Design review of a minibinder against isochorismatase hydrolase

The target is an isochorismatase hydrolase from Pseudomonadota.

Target sequence: MSDVALLVIDVQESFRHRPFWNDADVPPFTARLQALIDGAAARRIPVLQVLHVAESGLFAITSGHVRTLEPVVITPTAIFHKRRHSALVETGLSGWLTQHGIRRLIVSGIRTEQCCETTARHASDSGWQIDFVTEATLTFAMTHPNGRRFSADDIKARTELVLADRFARIATVDQALAGPDLPVAA

Starting binder sequence: MSSISFSSESDLRRDLKELVRAYKELPDKDPKARRDIALQFKFYIRLAKQNGYFDLAAEMKREFQ

Here is the predicted structure of the unmutated complex.
Amino acid sequence: MSDVALLVIDVQESFRHRPFWNDADVPPFTARLQALIDGAAARRIPVLQVLHVAESGLFAITSGHVRTLEPVVITPTAIFHKRRHSALVETGLSGWLTQHGIRRLIVSGIRTEQCCETTARHASDSGWQIDFVTEATLTFAMTHPNGRRFSADDIKARTELVLADRFARIATVDQALAGPDLPVAA
Amino acid sequence: MSSISFSSESDLRRDLKELVRAYKELPDKDPKARRDIALQFKFYIRLAKQNGYFDLAAEMKREFQ
Repeated sequence: MSDVALLVIDVQESFRHRPFWNDADVPPFTARLQALIDGAAARRIPVLQVLHVAESGLFAITSGHVRTLEPVVITPTAIFHKRRHSALVETGLSGWLTQHGIRRLIVSGIRTEQCCETTARHASDSGWQIDFVTEATLTFAMTHPNGRRFSADDIKARTELVLADRFARIATVDQALAGPDLPVAA
Repeated sequence: MSSISFSSESDLRRDLKELVRAYKELPDKDPKARRDIALQFKFYIRLAKQNGYFDLAAEMKREFQ
């Protein structure tokens, strides 16, 4: 059994209908994420799908949008519903990881700086080693209340800045799939 | 930490009931969404059984029918 698992966090149709949704980065995101999912499956790495649910709105199960974001194809080893930002909070995920001897988590999904970053910080602080696969995460431009706009790339860079070498290894799809050995720094 | 359950019987019942309702209320012309919801239901039934809630699992399987 693998000591690594892939988390696919909140990759669901719910986001497609949010006001901030922008299609520009979606095709490269889904291509990288699909490569990560397919690579994990080929290596018998468990693929754990996490879906965010809420009482009402676009994230309510009854909305019909709590389902895998098209065109992503996933055959999950397990599915966890979460109601908080961290995938570890009240989901059964931490128990599953402990029961299956998981030591390293590969983090992917939506949004880079929200549920993905929160989960990465939480899991690292709980003792798991983290690969944060920024290219297999998705986020969108945000505007600070002072009027300054930050692009999706700015937000991803900031997330990498604060996670790197403290909470997570920042990894490409290929680096995450290669295993726990440190990549060549140069 | 041997009995770490984060999905109480009441929490699992709530989620399973919502999945049953969502499945029945989706239009027939969205078969991919219906299949996705059915898969979520299957995994939650497995989770209920793994936590020993066999009566809940049996009840919800009947309702999903």

All structures and binding outcomes here are computed predictions, and none has been checked by experiment.

Round 1 applies L19K/D36Y to the starting binder, the first incumbent. L19, on helix 1, rests against target I61 and H81, while D36, on helix 2, contacts target R67 and hydrogen-bonds to T68. Predicted affinity decreases sharply, and the variant is dropped. It cannot be placed reliably on the target. Putting a charge into the leucine's nonpolar contact is a plausible cause, though the bulky tyrosine could also contribute.

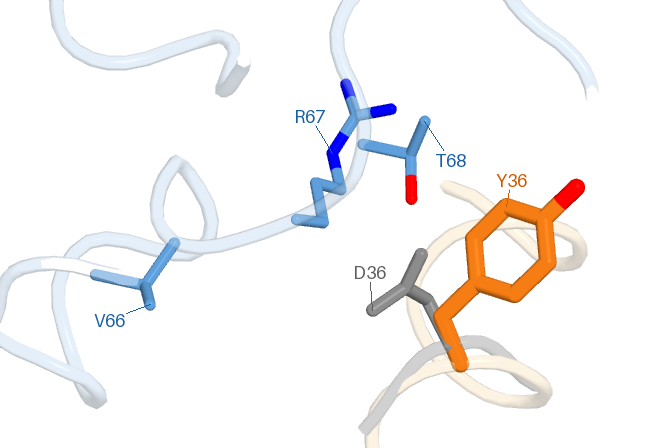
D36Y is overlaid on the earlier pose, with the old side chain gray, the new one orange and target V66, R67 and T68 blue. In every panel, a dashed line is a polar contact in that particular model; some don't hold up in repeat predictions, and the text doesn't count them.

Round 2 tries L26Q/F43H. The binder's loop residue L26 grazes target G64, and F43, on helix 2, lies across target P76, T77, A78 and I79. The pair underperforms badly in silico and is discarded. No dependable complex emerges, perhaps because histidine is too polar for this largely hydrophobic stretch.

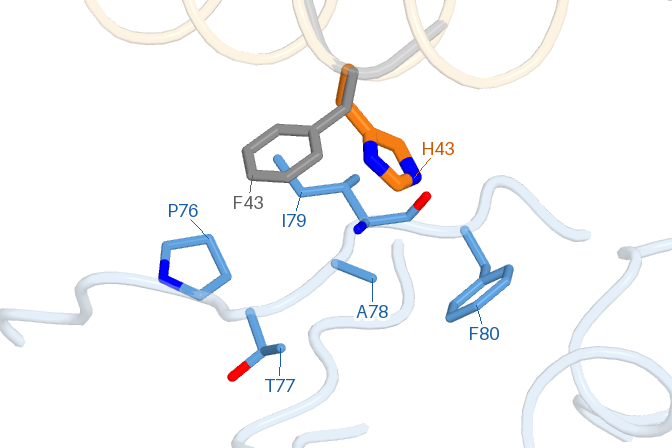
F43H is overlaid on the earlier pose beside target P76 through F80.

In round 3, E18V/A22N alters helix 1. Binder E18 touches target I61 and forms a salt bridge with R83, and binder A22 sits against target I61 and T62. The changes are predicted to diminish binding greatly, so the incumbent stays. The binding mode is unresolved, but valine cannot keep the salt bridge, and asparagine may crowd a spot that suits alanine.

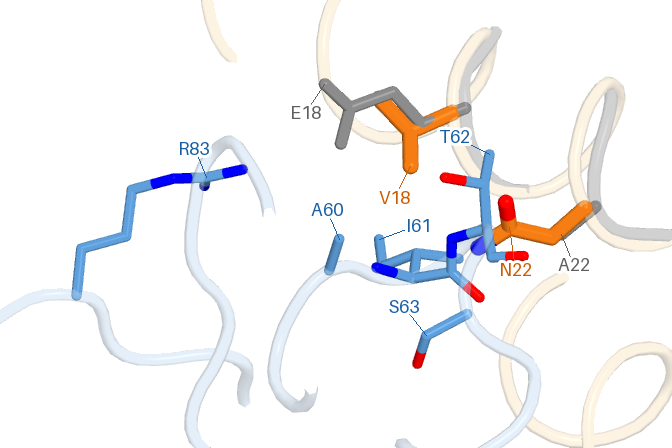
E18V/A22N is superimposed on the earlier pose near target I61, T62 and R83.

Round 4 combines E18I/F43N, replacing the binder glutamate that pairs with target R83 and the ring that covers target P76 through I79. Predicted affinity falls steeply, and neither change is kept. The model finds no convincing placement. Losing a charge pair, losing hydrophobic coverage or both could be responsible.

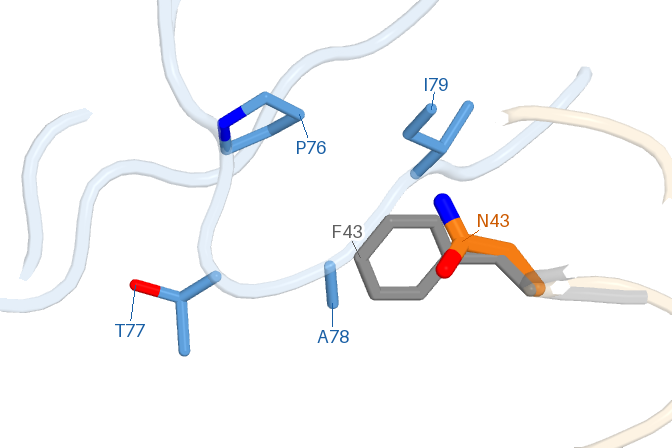
F43N is laid onto the earlier pose next to target P76, T77, A78 and I79.

Round 5 makes R21K/L39A. On binder helix 1, R21 leans on target T62, and on helix 2, L39 meets target P76 and I79. Predicted affinity is essentially unchanged, and the starting design remains the incumbent. K21 keeps the contact with target T62, whereas A39 only brushes I79, which suggests that the leucine's packing is dispensable.

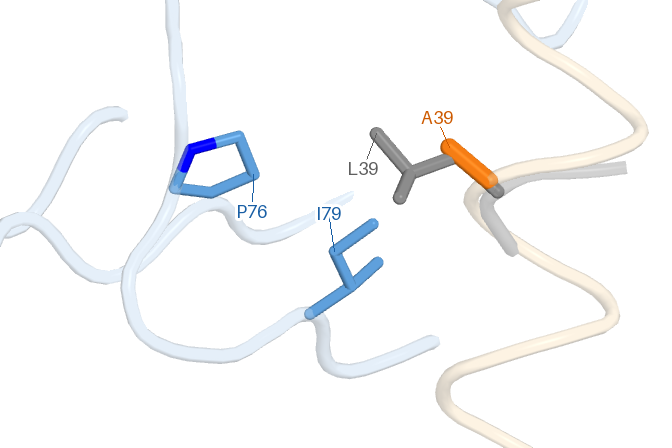
L39A is shown with target P76 and I79.

Round 6 pairs F43N/R46K on helix 2, where F43 covers target P76 through I79 and R46 just reaches target T77. The variant underperforms by a wide margin in silico and is set aside. It has no reliable bound arrangement. Since R46K is a conservative change at a marginal contact, the polar residue at 43 is the likelier cause, in line with rounds 2 and 4.

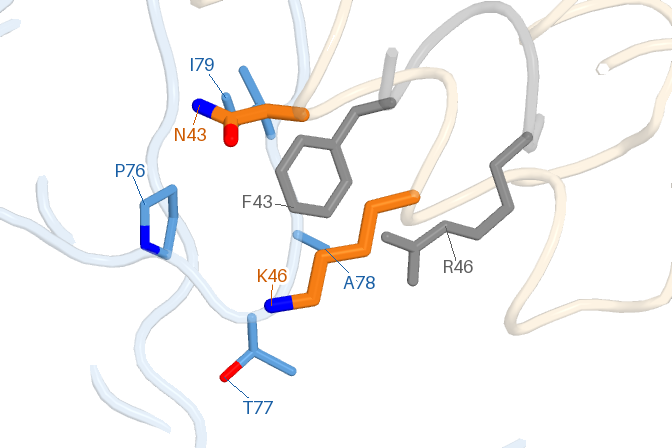
F43N/R46K appears alongside target P76 through I79.

Round 7 introduces F43L/L47Q. Binder F43 spans the same target patch, and L47, a helical turn further on, has no consistent target contact. Predicted affinity increases, and the variant becomes the incumbent. L43 settles against target I79, and Q47 lightly touches I79, F80 and T91. Elsewhere, the backbone of binder S5 gains hydrogen bonds to target S94 and G95. Position 43 seems to need nonpolar character more than a ring, although the gain cannot be assigned to either change alone.

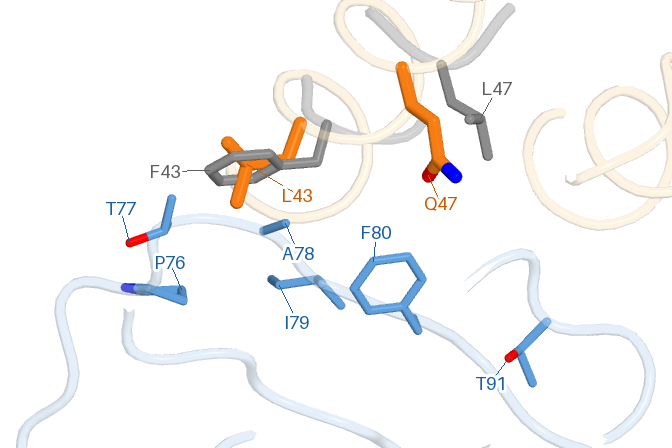
F43L/L47Q is shown with target P76 through F80 and T91.

Round 8 adds F6W/L43V to this design. F6, in the binder's N-terminal loop, now lies against target G95 and Q99, and L43 against target I79. The pair is predicted to boost binding, and both changes carry forward.

W6 spreads over target G92, G95, W96 and Q99, and V43 contacts target A78 as well as I79. Binder Q47 now meets target A78 and hydrogen-bonds to the I79 backbone, while binder R46 bonds to the backbone of target P76. The hydrogen bonds from binder S5 disappear, as does one from S7 to target T91. The larger ring probably buries more surface, and the compact valine may let helix 2 approach the target strand.

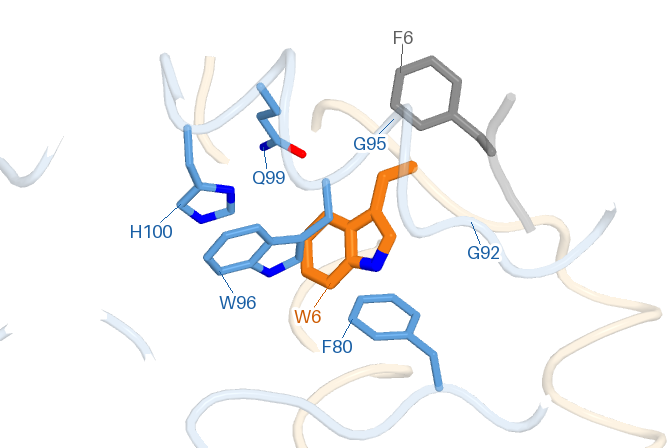
F6W is shown among target F80, G92, G95, W96, Q99 and H100.

Round 9 tests D36S/Y44L on helix 2. In the incumbent, D36 simply rests against target R67, while Y44 contacts target I79 and H81 and hydrogen-bonds to the H81 backbone. The variant outperforms the incumbent in silico and replaces it. S36 still meets target R67, L44 retains only target I79, and binder R46 loses its bond to target P76. These sparser contacts do not explain the gain.

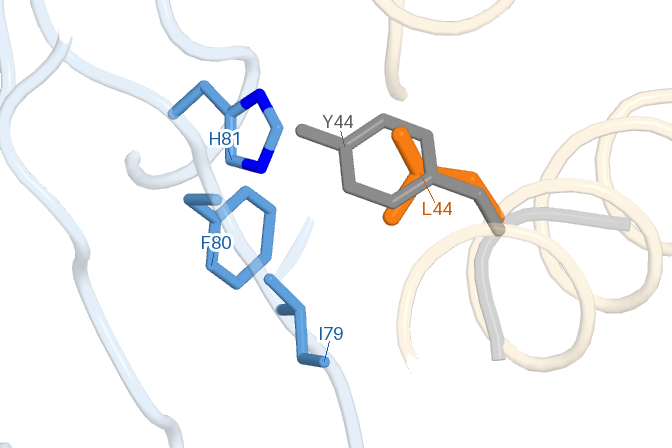
Y44L is drawn beside target I79, F80 and H81.

Round 10 brings D30G/L44V. D30, in the loop between the binder's helices, skims target G64, and L44 presses on target I79. Predicted affinity decreases, leaving the round 9 design in place. V44 scarcely reaches I79, and G30 has no stable contact. Binder W6 also loses a hydrogen bond that it makes to target Q99 in the incumbent, and binder K32 shifts its packing from target R67 to E70. Valine may be too short here, and glycine may loosen the loop.

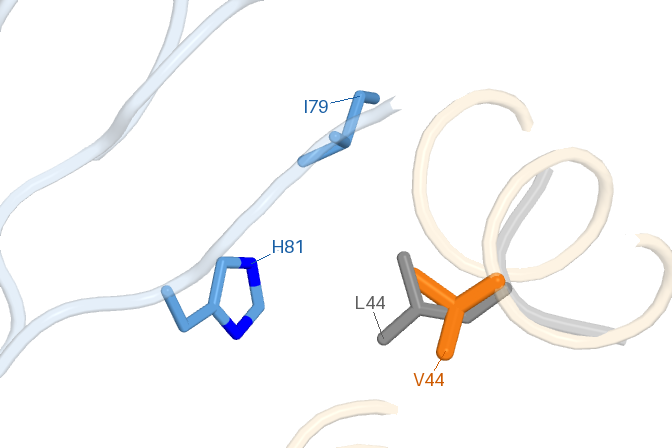
L44V is shown with target I79 and H81.

In round 11 the changes are L26P/K32L. The binder's loop residue L26 lies at the fringe of target I61, T62 and G64, and K32, early in helix 2, runs along target R67 and forms a salt bridge with E70. The pair is predicted to diminish binding severely and is rejected. No trustworthy complex is obtained. Leucine cannot pair with the target's glutamate, and proline may distort the loop, so either could be at fault.

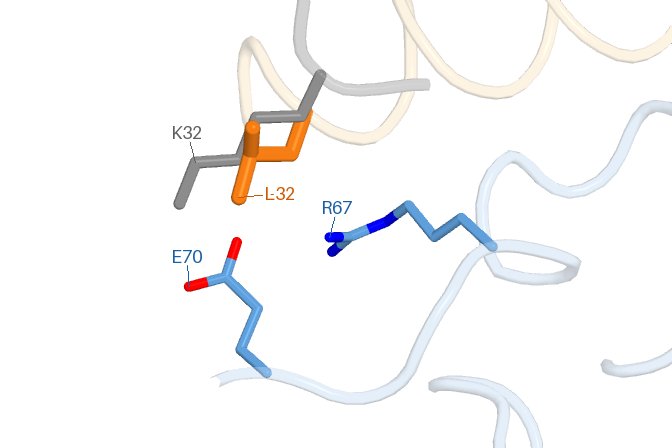
K32L appears with target R67 and E70.

Round 12 tries S3K/A33G. Binder S3, near the N-terminus, makes no lasting contact, and A33, on helix 2, sits against target G64. The variant performs about like the incumbent in silico and is not adopted. K3 stays free, G33 lightly touches target G64 and R67, and binder L26 closes in on G64, possibly making up for the missing methyl group.

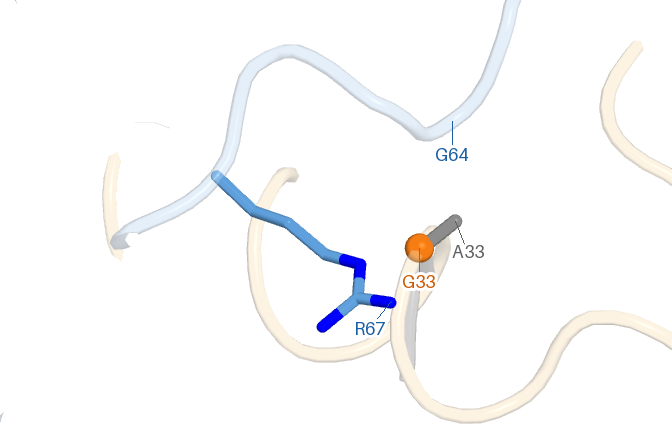
A33G is shown near target G64 and R67.

Round 13 removes helix 1 charges with D15S/E25Q. Binder D15 contacts target H81 and forms a salt bridge with R83, while E25 grazes target T62. Predicted affinity holds level, and the incumbent stays. S15 gives up the salt bridge but hydrogen-bonds to target H81, apparently a fair trade. Q25 remains peripheral, and binder K32 adds packing against target E70.

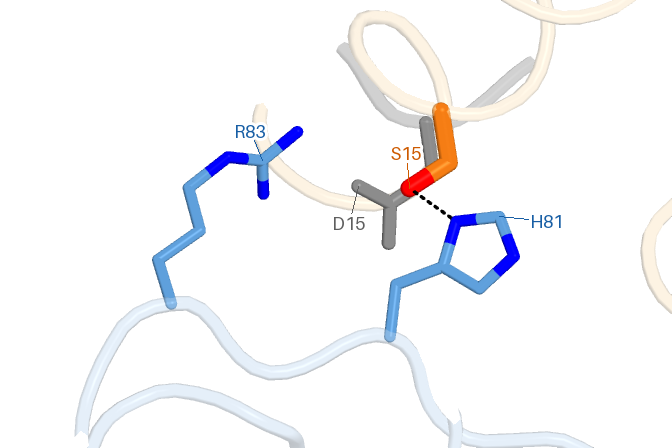
D15S is drawn with target H81 and R83.

Round 14 makes S7T/E25D. The binder's loop residue S7 brushes target T91 and G92, and E25 is at the edge of target T62. Modelled binding hardly moves, and neither change is retained. Both new residues keep the same faint contacts, as might be expected of conservative swaps at the rim.

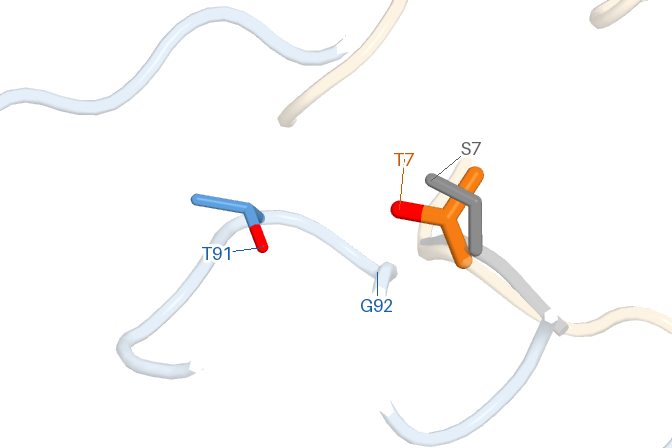
S7T is shown beside target T91 and G92.

Round 15 tests D15S/I37V. Binder D15 engages target H81 and R83, and I37, on helix 2, touches target I61. The result is a tie in silico, so the incumbent is kept. S15 again hydrogen-bonds to H81, while V37 nearly loses I61. Binder L26 gains contact with target G64, and binder K32 moves its packing from target R67 to E70. The repeat suggests that the salt bridge at position 15 is replaceable.

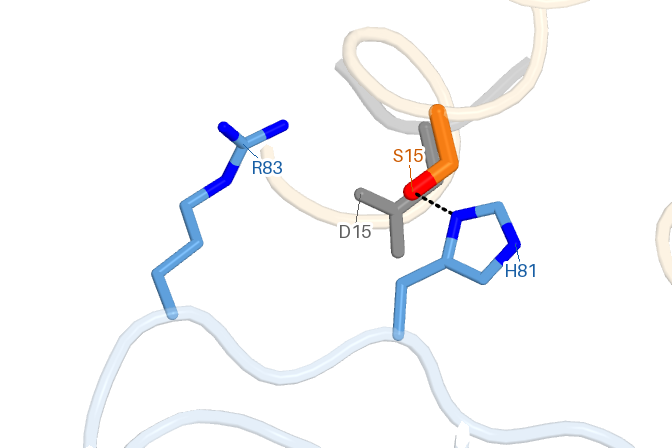
D15S appears next to target H81 and R83.

Round 16 applies W6F/A33L. Binder W6 nestles against target F80, G95, W96 and Q99 and hydrogen-bonds to Q99, while A33 meets target G64. This variant underperforms in silico and is dropped. F6 holds only G95, and L33 still meets G64. Binder S5 regains its backbone bonds to target S94 and G95, and binder E18 picks up target I61, but binder K32 and I37 come away from target R67 and I61 respectively. Together with round 8, this points to the value of tryptophan's broad ring and hydrogen-bond donor, though neither round isolates it.

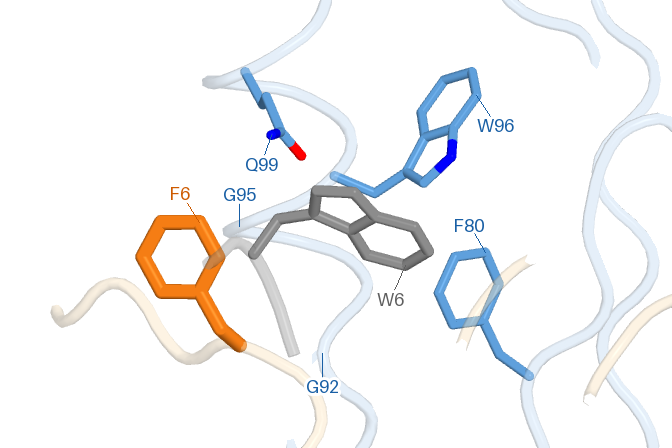
W6F is shown among target F80, G92, G95, W96 and Q99.

Round 17 introduces S2K/I4P in the binder's N-terminal tail, where neither original residue holds a target contact. Predicted affinity stays about the same, and the changes are not taken up. K2 remains unengaged, P4 just reaches target Q99, and binder K32 gains packing against target E70. The tip of the tail appears to matter little.

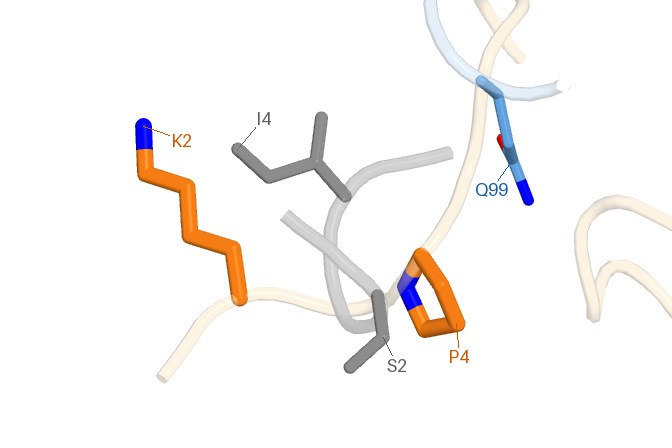
S2K/I4P is drawn with target Q99.

The best design overall is the one from round 9, which differs from the start by F6W/D36S/F43V/Y44L/L47Q. It far outperforms the starting binder in silico, and its interface is predicted with confidence.

Final binder sequence: MSSISWSSESDLRRDLKELVRAYKELPDKDPKARRSIALQFKVLIRQAKQNGYFDLAAEMKREFQ

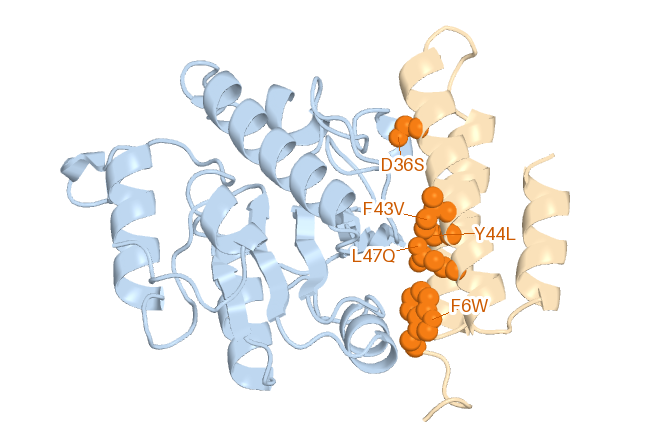
The whole final complex is shown with the target pale blue, the binder pale orange and the side chains that differ from the start as orange spheres.

The predictions favor a binder that covers the target strand around A78 and I79 with moderately sized aliphatic side chains: valine or leucine at binder position 43, and leucine at 44. Polar groups on the same helix secure this patch. Binder Q47 and R46 hydrogen-bond to the target backbone at I79 and T77 respectively, and Q40, which is never varied, contacts target L51 and I79 while bonding to H81 and the V66 backbone. At binder position 6, the better designs carry tryptophan, reaching target F80, G95, W96 and Q99.

The favored design also keeps nonpolar L19 and small A22 against target I61, acidic E18 opposite target R83, and basic K32 opposite target E70. There is more freedom at the binder's N-terminal tip and at positions 7, 21, 25 and 39, and serine serves at 15 and 36.

The clearest thing to avoid is a polar residue at binder position 43. Predicted binding also suffers in variants that put a charge at 19, enlarge 22, shorten the leucine at 44, replace E18 or K32 with hydrophobic residues, or bring proline or glycine into the loop between the helices. Because every change comes paired with another, these preferences for individual positions remain inferences.